Mutating a nanobody against the repressor NsrR

A tryptophan in a loop, close to helices bearing both nonpolar and charged side chains, marks the site studied here on NsrR, a helix-turn-helix transcriptional repressor from Eubacteriales. All structures and binding outcomes below come from computation, not measurement.

Target sequence: MQLQTTTDYGIRIMCCLYDKDELITAPELSEQLGIPYPYLNKVLGQLRQAGLIEVVRGRFGGYRIMAGAEGITLYDIIKTMEGEIWVNPCLHKDGICTRNAIDICPVHKILESAQKQLIHSLAGVSLSEIADGNRKPLEGN

Starting nanobody: QVQLVESGGGLVQVGGSLRLSCVVSGSFLSDDYVGWYRQAPGKRREMVADIIFEDEEVYAGSVKGRFTISRDNAKKTSYLQMNNVKPEDTGVYYCRLLNRRLYWGQGTQVTVSS

Here is the predicted structure of the unmutated complex.
Amino acid sequence: MQLQTTTDYGIRIMCCLYDKDELITAPELSEQLGIPYPYLNKVLGQLRQAGLIEVVRGRFGGYRIMAGAEGITLYDIIKTMEGEIWVNPCLHKDGICTRNAIDICPVHKILESAQKQLIHSLAGVSLSEIADGNRKPLEGN
Amino acid sequence: QVQLVESGGGLVQVGGSLRLSCVVSGSFLSDDYVGWYRQAPGKRREMVADIIFEDEEVYAGSVKGRFTISRDNAKKTSYLQMNNVKPEDTGVYYCRLLNRRLYWGQGTQVTVSS
Repeated sequence: MQLQTTTDYGIRIMCCLYDKDELITAPELSEQLGIPYPYLNKVLGQLRQAGLIEVVRGRFGGYRIMAGAEGITLYDIIKTMEGEIWVNPCLHKDGICTRNAIDICPVHKILESAQKQLIHSLAGVSLSEIADGNRKPLEGN
Repeated sequence: QVQLVESGGGLVQVGGSLRLSCVVSGSFLSDDYVGWYRQAPGKRREMVADIIFEDEEVYAGSVKGRFTISRDNAKKTSYLQMNNVKPEDTGVYYCRLLNRRLYWGQGTQVTVSS
């Protein structure tokens, strides 16, 4: 399983906005995070559609994180950006099982448990916890 | 669009019980994640309970065994049953809905008194 590039950039943007706790323009974000400006605008649009950030228009406008940001988790960002993550195709709601035995397949049950543990781990990491673990603002790749 | 409205908050005595409700207007799908978070004065907003992948229930350690999250998809409602409440349960309780968008309710105050 591998996160999409847009999701990775979304995580970086969210951490930056949380650490700054202020309005930041798209050019400023592009420069600070090293994300190409056209791609940054796409990801900012997705984060806004996800309800994670807001835009303030006008002369002193920019982007900022939505209220309650300390409760936003790493999983919230992932699920809103690319949907449910799957450790195996047979776990997908439109699942593909070549053995046609999902309900009694021991491998399916094991993978389902691994999927739940993955979601628990990612949902247990909030933006505030990331900030606490790092006394400096998070750096982009 | 989608809106979340909490109800059922208020004053409750230590050891008592309270049931919070969150009614969702708009889209509410059976595989959407639902949850309850809380924020005490001077503290960060924290998870209390979630219903996640395949209807698995997840609880904060501090409420496990005392609180129960549930959902009624036909009524587009999630519930937080709070039993044996303690003073540290005092705070604003927010319901939330997670799909390709994160939604929060406006919050309902719960105050535990001795």

Residues are numbered sequentially along each chain, not by an antibody scheme. Mutations are always in the binder, and each trial modifies the best design so far, the incumbent.

Trial 1. E54L replaces a CDR2 glutamate that rests against target K116, close to the like charge of E112. The change increases predicted affinity and is carried forward. Leucine packs against both target residues, probably relieving repulsion while meeting the nonpolar stems of their side chains.

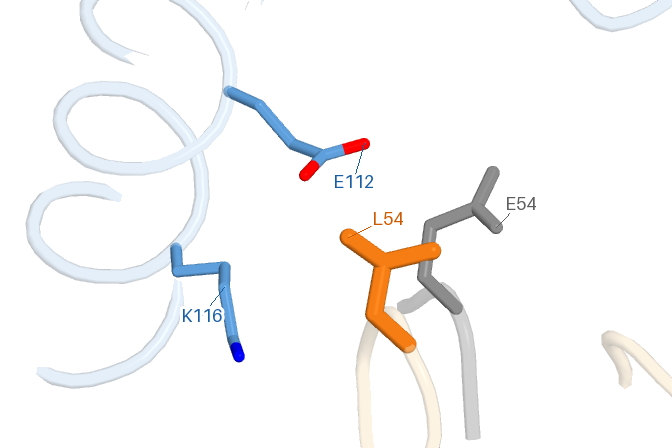
E54L beside target E112 and K116, with the old side chain gray, the new one orange and target residues blue. Here and below, any dashes link polar atoms that lie close in one sampled model; the description keeps to bonds found in a majority of the models.

Trial 2. Y33A/F53P removes two aromatic rings. In CDR1, Y33 touches target Y75, K79 and I119 and hydrogen-bonds to E84; in CDR2, F53 touches target E84, W86, Q115, K116 and I119. With both mutations in place, the binder is predicted to fall far below the incumbent. No reliable pose emerges. Lost aromatic packing is a plausible cause, but the two effects cannot be separated here.

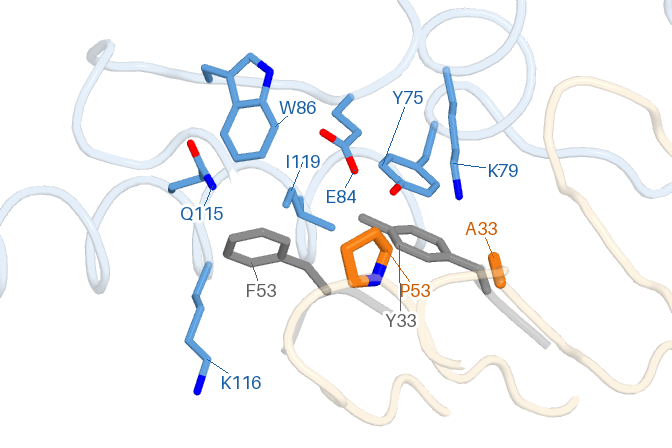
Y33A/F53P with target Y75, K79, E84, W86 and I119.

Trial 3. E56Q/N99T changes CDR2's E56, which hydrogen-bonds to target H120, and CDR3's N99, which grazes target K79 and T80. This variant is expected to bind far less tightly than the incumbent. It cannot be placed with confidence, so contacts do not explain the cost of these mild-looking mutations.

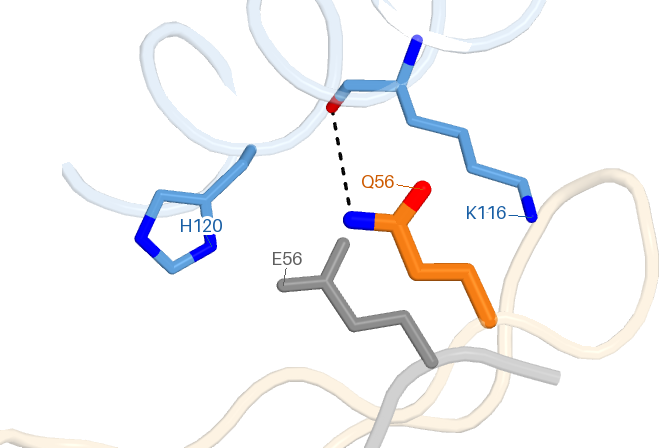
E56Q near target K116 and H120.

Trial 4. E56V/L98F changes the same glutamate, along with a CDR3 leucine lying against target D76 and K79. The pair is modelled as tighter than the incumbent, and both mutations are kept. V56 contacts target K116, I119 and H120, while F98 retains the leucine's partners. Broader nonpolar contact may explain the gain, though neither mutation can be credited alone.

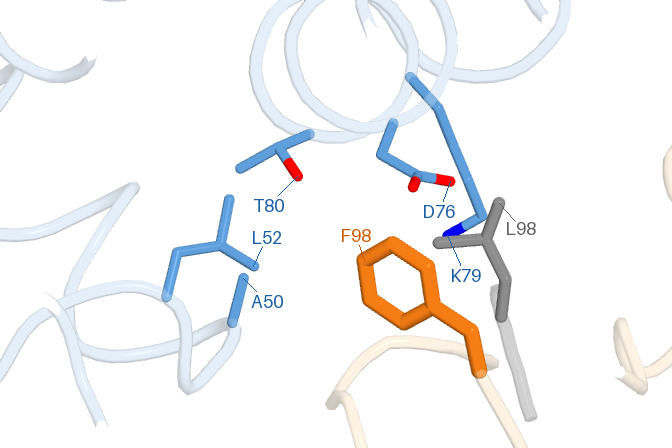
L98F among target A50, L52, D76, K79 and T80.

Trial 5. D50S/I52A shrinks two CDR2 residues: D50 brushes target T73, and I52 now sits against target Y75 and I119. The change decreases predicted affinity and is dropped. S50 has no stable partner and A52 scarcely reaches the target, which suggests lost packing, although the missing charge could also matter.

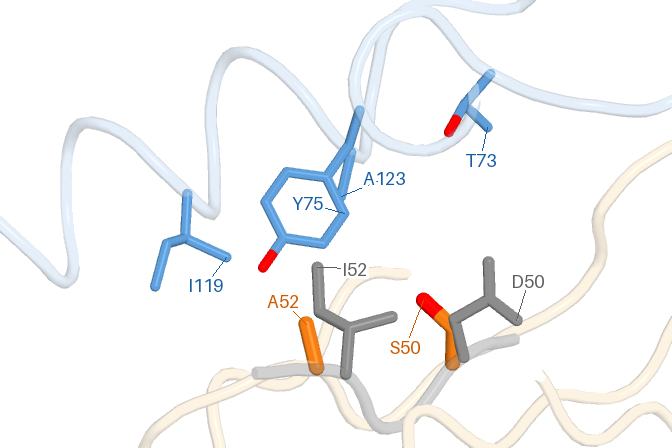
D50S/I52A with target T73, Y75, I119 and A123.

Trial 6. I52L moves a branch in the side chain touching target Y75 and I119. With it in place, the binder appears to match the incumbent in predicted binding, so isoleucine stays. Leucine reaches the same partners, as might be expected from its similar size and chemistry.

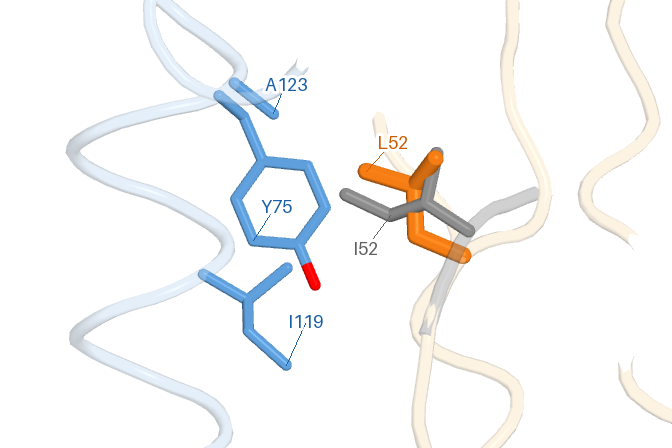
I52L beside target Y75, I119 and A123.

Trial 7. F53D puts an acid in place of a ring now touching target Y75, E84, W86 and I119. The variant is computed to bind about as tightly as the incumbent and is not adopted. D53 hydrogen-bonds to target Y75 and forms a salt bridge with K79, perhaps compensating for the lost packing.

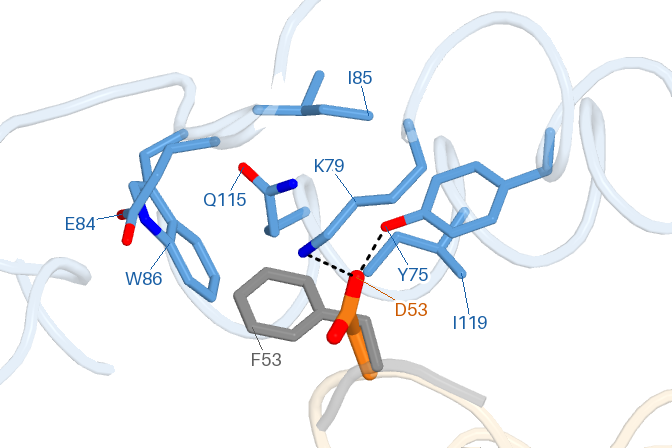
F53D with target Y75, K79, E84, W86 and I119.

Trial 8. F98Q exchanges the ring lying on target D76 and K79 for an amide. The prediction is looser binding than the incumbent's, so phenylalanine stays. Q98 only skims target D76, K79 and T80; a flexible polar chain probably covers this surface less well.

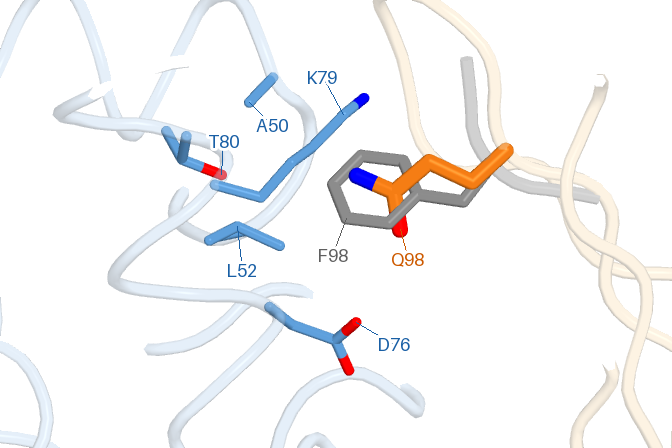
F98Q near target D76, K79 and T80.

Trial 9. L102W enlarges a CDR3 residue that touches target L52 and A69 and shares a backbone hydrogen bond with target A50. The mutation sharply decreases predicted affinity and is discarded. W102 keeps that bond and meets target L52 and D76, but binder R101 loses contact with target Q49 and G51, and binder D31 loses its salt bridge to target K93. The bulky ring may be displacing the binder.

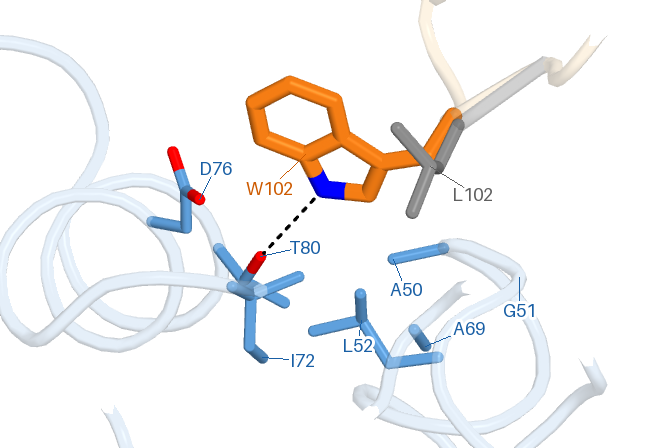
L102W among target A50, L52, A69 and D76.

Trial 10. F98H offers a smaller, more polar ring where phenylalanine meets target D76 and K79. With histidine in place, the modelled binder underperforms the incumbent, which stands. H98 packs against target D76 alone, suggesting that a ring is not enough without size or nonpolar character.

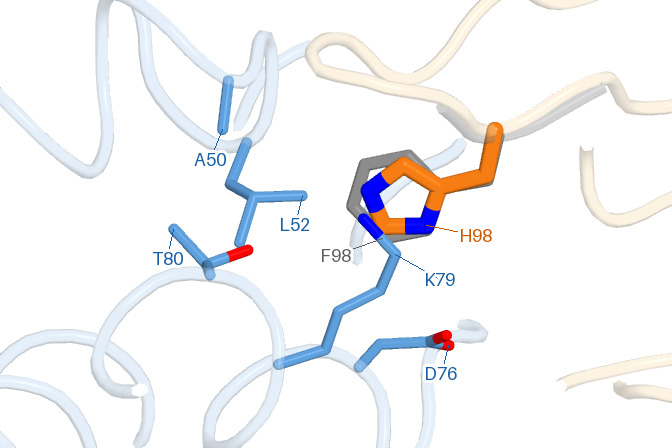
F98H near target A50, D76 and K79.

Trial 11. R100Y/L102I alters CDR3's R100, now only grazing target Q49, A50 and K79, and the leucine against target L52 and A69. The variant is predicted to bind about as tightly as the incumbent and is set aside. Y100 remains peripheral, while I102 keeps the backbone bond to target A50 and contact with target L52. Preserving the size at 102 probably limits disruption.

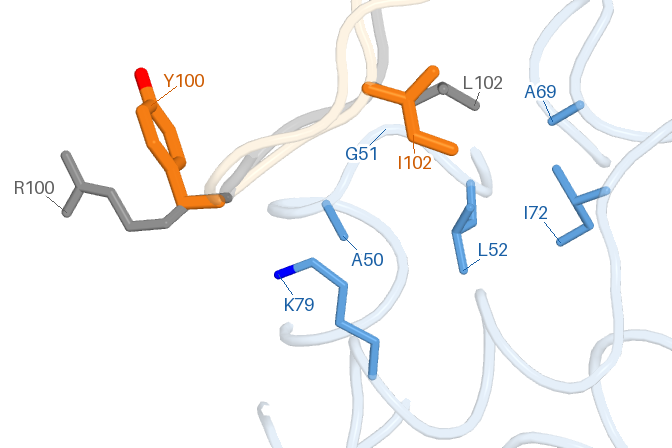
R100Y/L102I with target A50, L52, A69 and K79.

Trial 12. I52L/F53P changes neighbours that both touch target Y75 and I119, with F53 also reaching target E84 and W86. The pair is computed to be tighter than the incumbent and takes its place. Binder L52 keeps both partners, P53 rests on target E84, and binder Y33 regains its hydrogen bond to E84. Since I52L alone is neutral, proline likely supplies the gain in this pairing, perhaps by stiffening the loop. That casts suspicion on Y33A in trial 2, although the background differs.

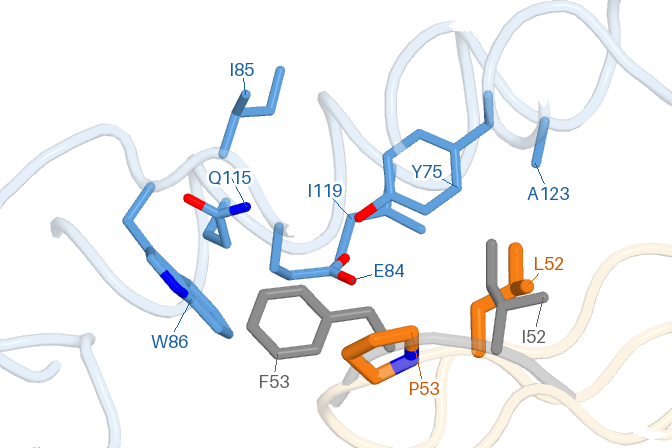
I52L/F53P with target Y75, E84, W86 and I119.

Trial 13. V56E/R100Q replaces the valine against target K116, I119 and H120 and the arginine brushing target Q49 and A50. The change greatly decreases predicted affinity, and neither mutation is kept. E56 touches target K116 and hydrogen-bonds to H120 but misses I119, while Q100 stays peripheral. Lost nonpolar contact at 56 is a plausible cause, though it is not isolated.

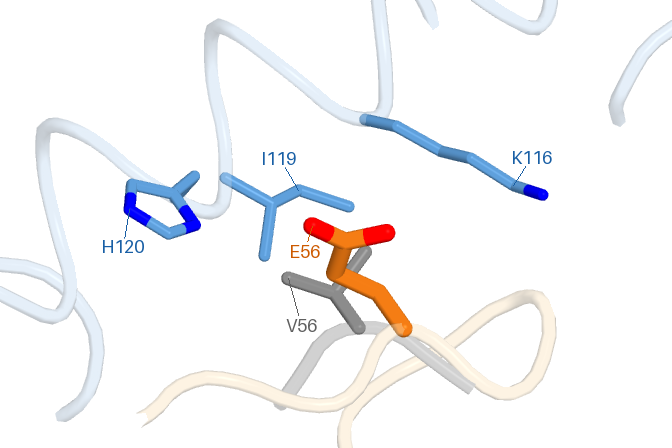
V56E beside target K116, I119 and H120.

Trial 14. L54E/V56W changes the leucine now touching target W86, Q115 and K116 and the valine on target K116, I119 and H120. With both in place, the binder is expected to trail the incumbent by a wide margin. Its pose is uncertain, so renewed repulsion from target E112 and crowding by tryptophan remain conjectures.

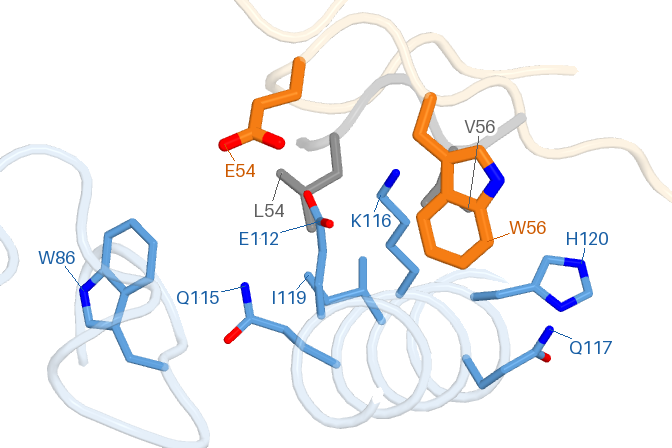
L54E/V56W with target W86, E112, K116, I119 and H120.

Trial 15. L54F/N99E enlarges that same leucine and adds a charge at N99, whose backbone hydrogen-bonds to target K79. The variant is predicted to bind less tightly than the incumbent and is dropped. F54 adds contacts with target E112 and I119, and E99 keeps the backbone bond, so the contacts leave the decline unexplained.

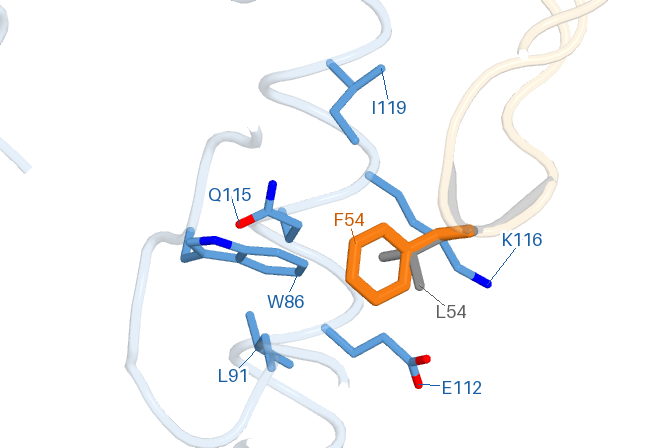
L54F among target W86, E112, Q115, K116 and I119.

Trial 16. L52R/N99R introduces arginines where binder L52 meets target Y75 and I119 and where N99's backbone bonds to target K79. Modelled binding is far looser than the incumbent's. No dependable pose is found; burying a charge at 52 could be costly, but either mutation may be responsible.

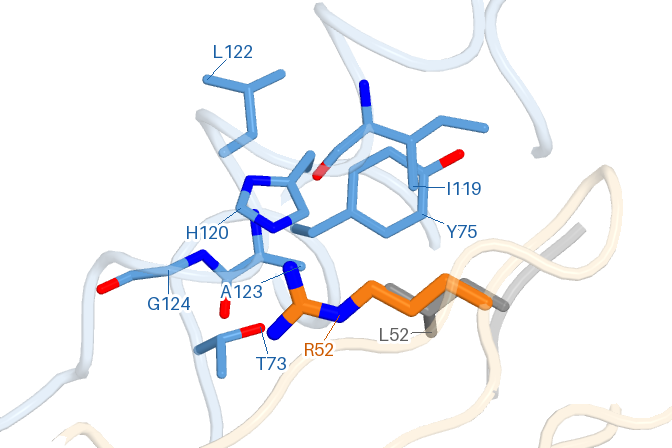
L52R laid onto the earlier design's pose, near target Y75, I119, H120 and A123.

The best design comes from trial 12 and carries I52L/F53P/E54L/E56V/L98F. It has a confidently modelled interface and is predicted to bind far better than the starting nanobody.

Final sequence: QVQLVESGGGLVQVGGSLRLSCVVSGSFLSDDYVGWYRQAPGKRREMVADILPLDVEVYAGSVKGRFTISRDNAKKTSYLQMNNVKPEDTGVYYCRLFNRRLYWGQGTQVTVSS

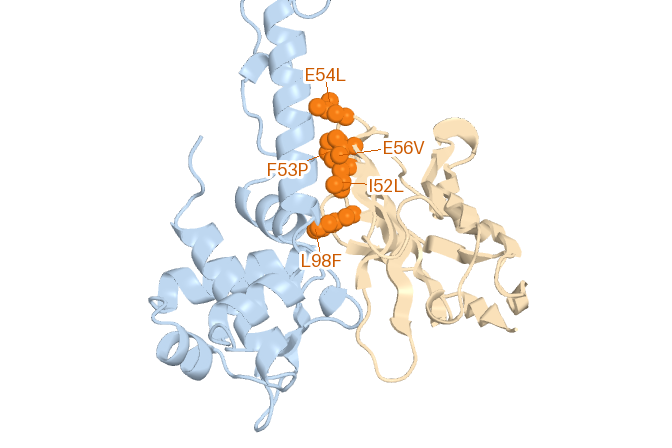
The final complex, with the target pale blue, the binder pale orange and side chains that differ from the start as orange spheres.

The predictions favor a CDR2 of moderately sized nonpolar residues: leucine at 52 against target Y75 and I119, leucine at 54 against target W86, Q115 and K116, and valine at 56 against target K116, I119 and H120. Position 53 accepts varied chemistry, with proline preferred alongside binder L52. In CDR3, they favor phenylalanine at 98 over target D76 and K79, and leucine or a similar side chain at 102, whose backbone pairs with target A50. Binder Y33 appears worth preserving, and the untested salt bridges from binder D31, R44 and R96 to target K93, D21 and D76 also contribute contacts.

The predictions argue against glutamine or histidine at 98, tryptophan at 102 and an acid at 54. Less certainly, because the evidence comes from paired mutations, they discourage a tiny or charged residue at 52, a polar or bulky one at 56, and replacing N99.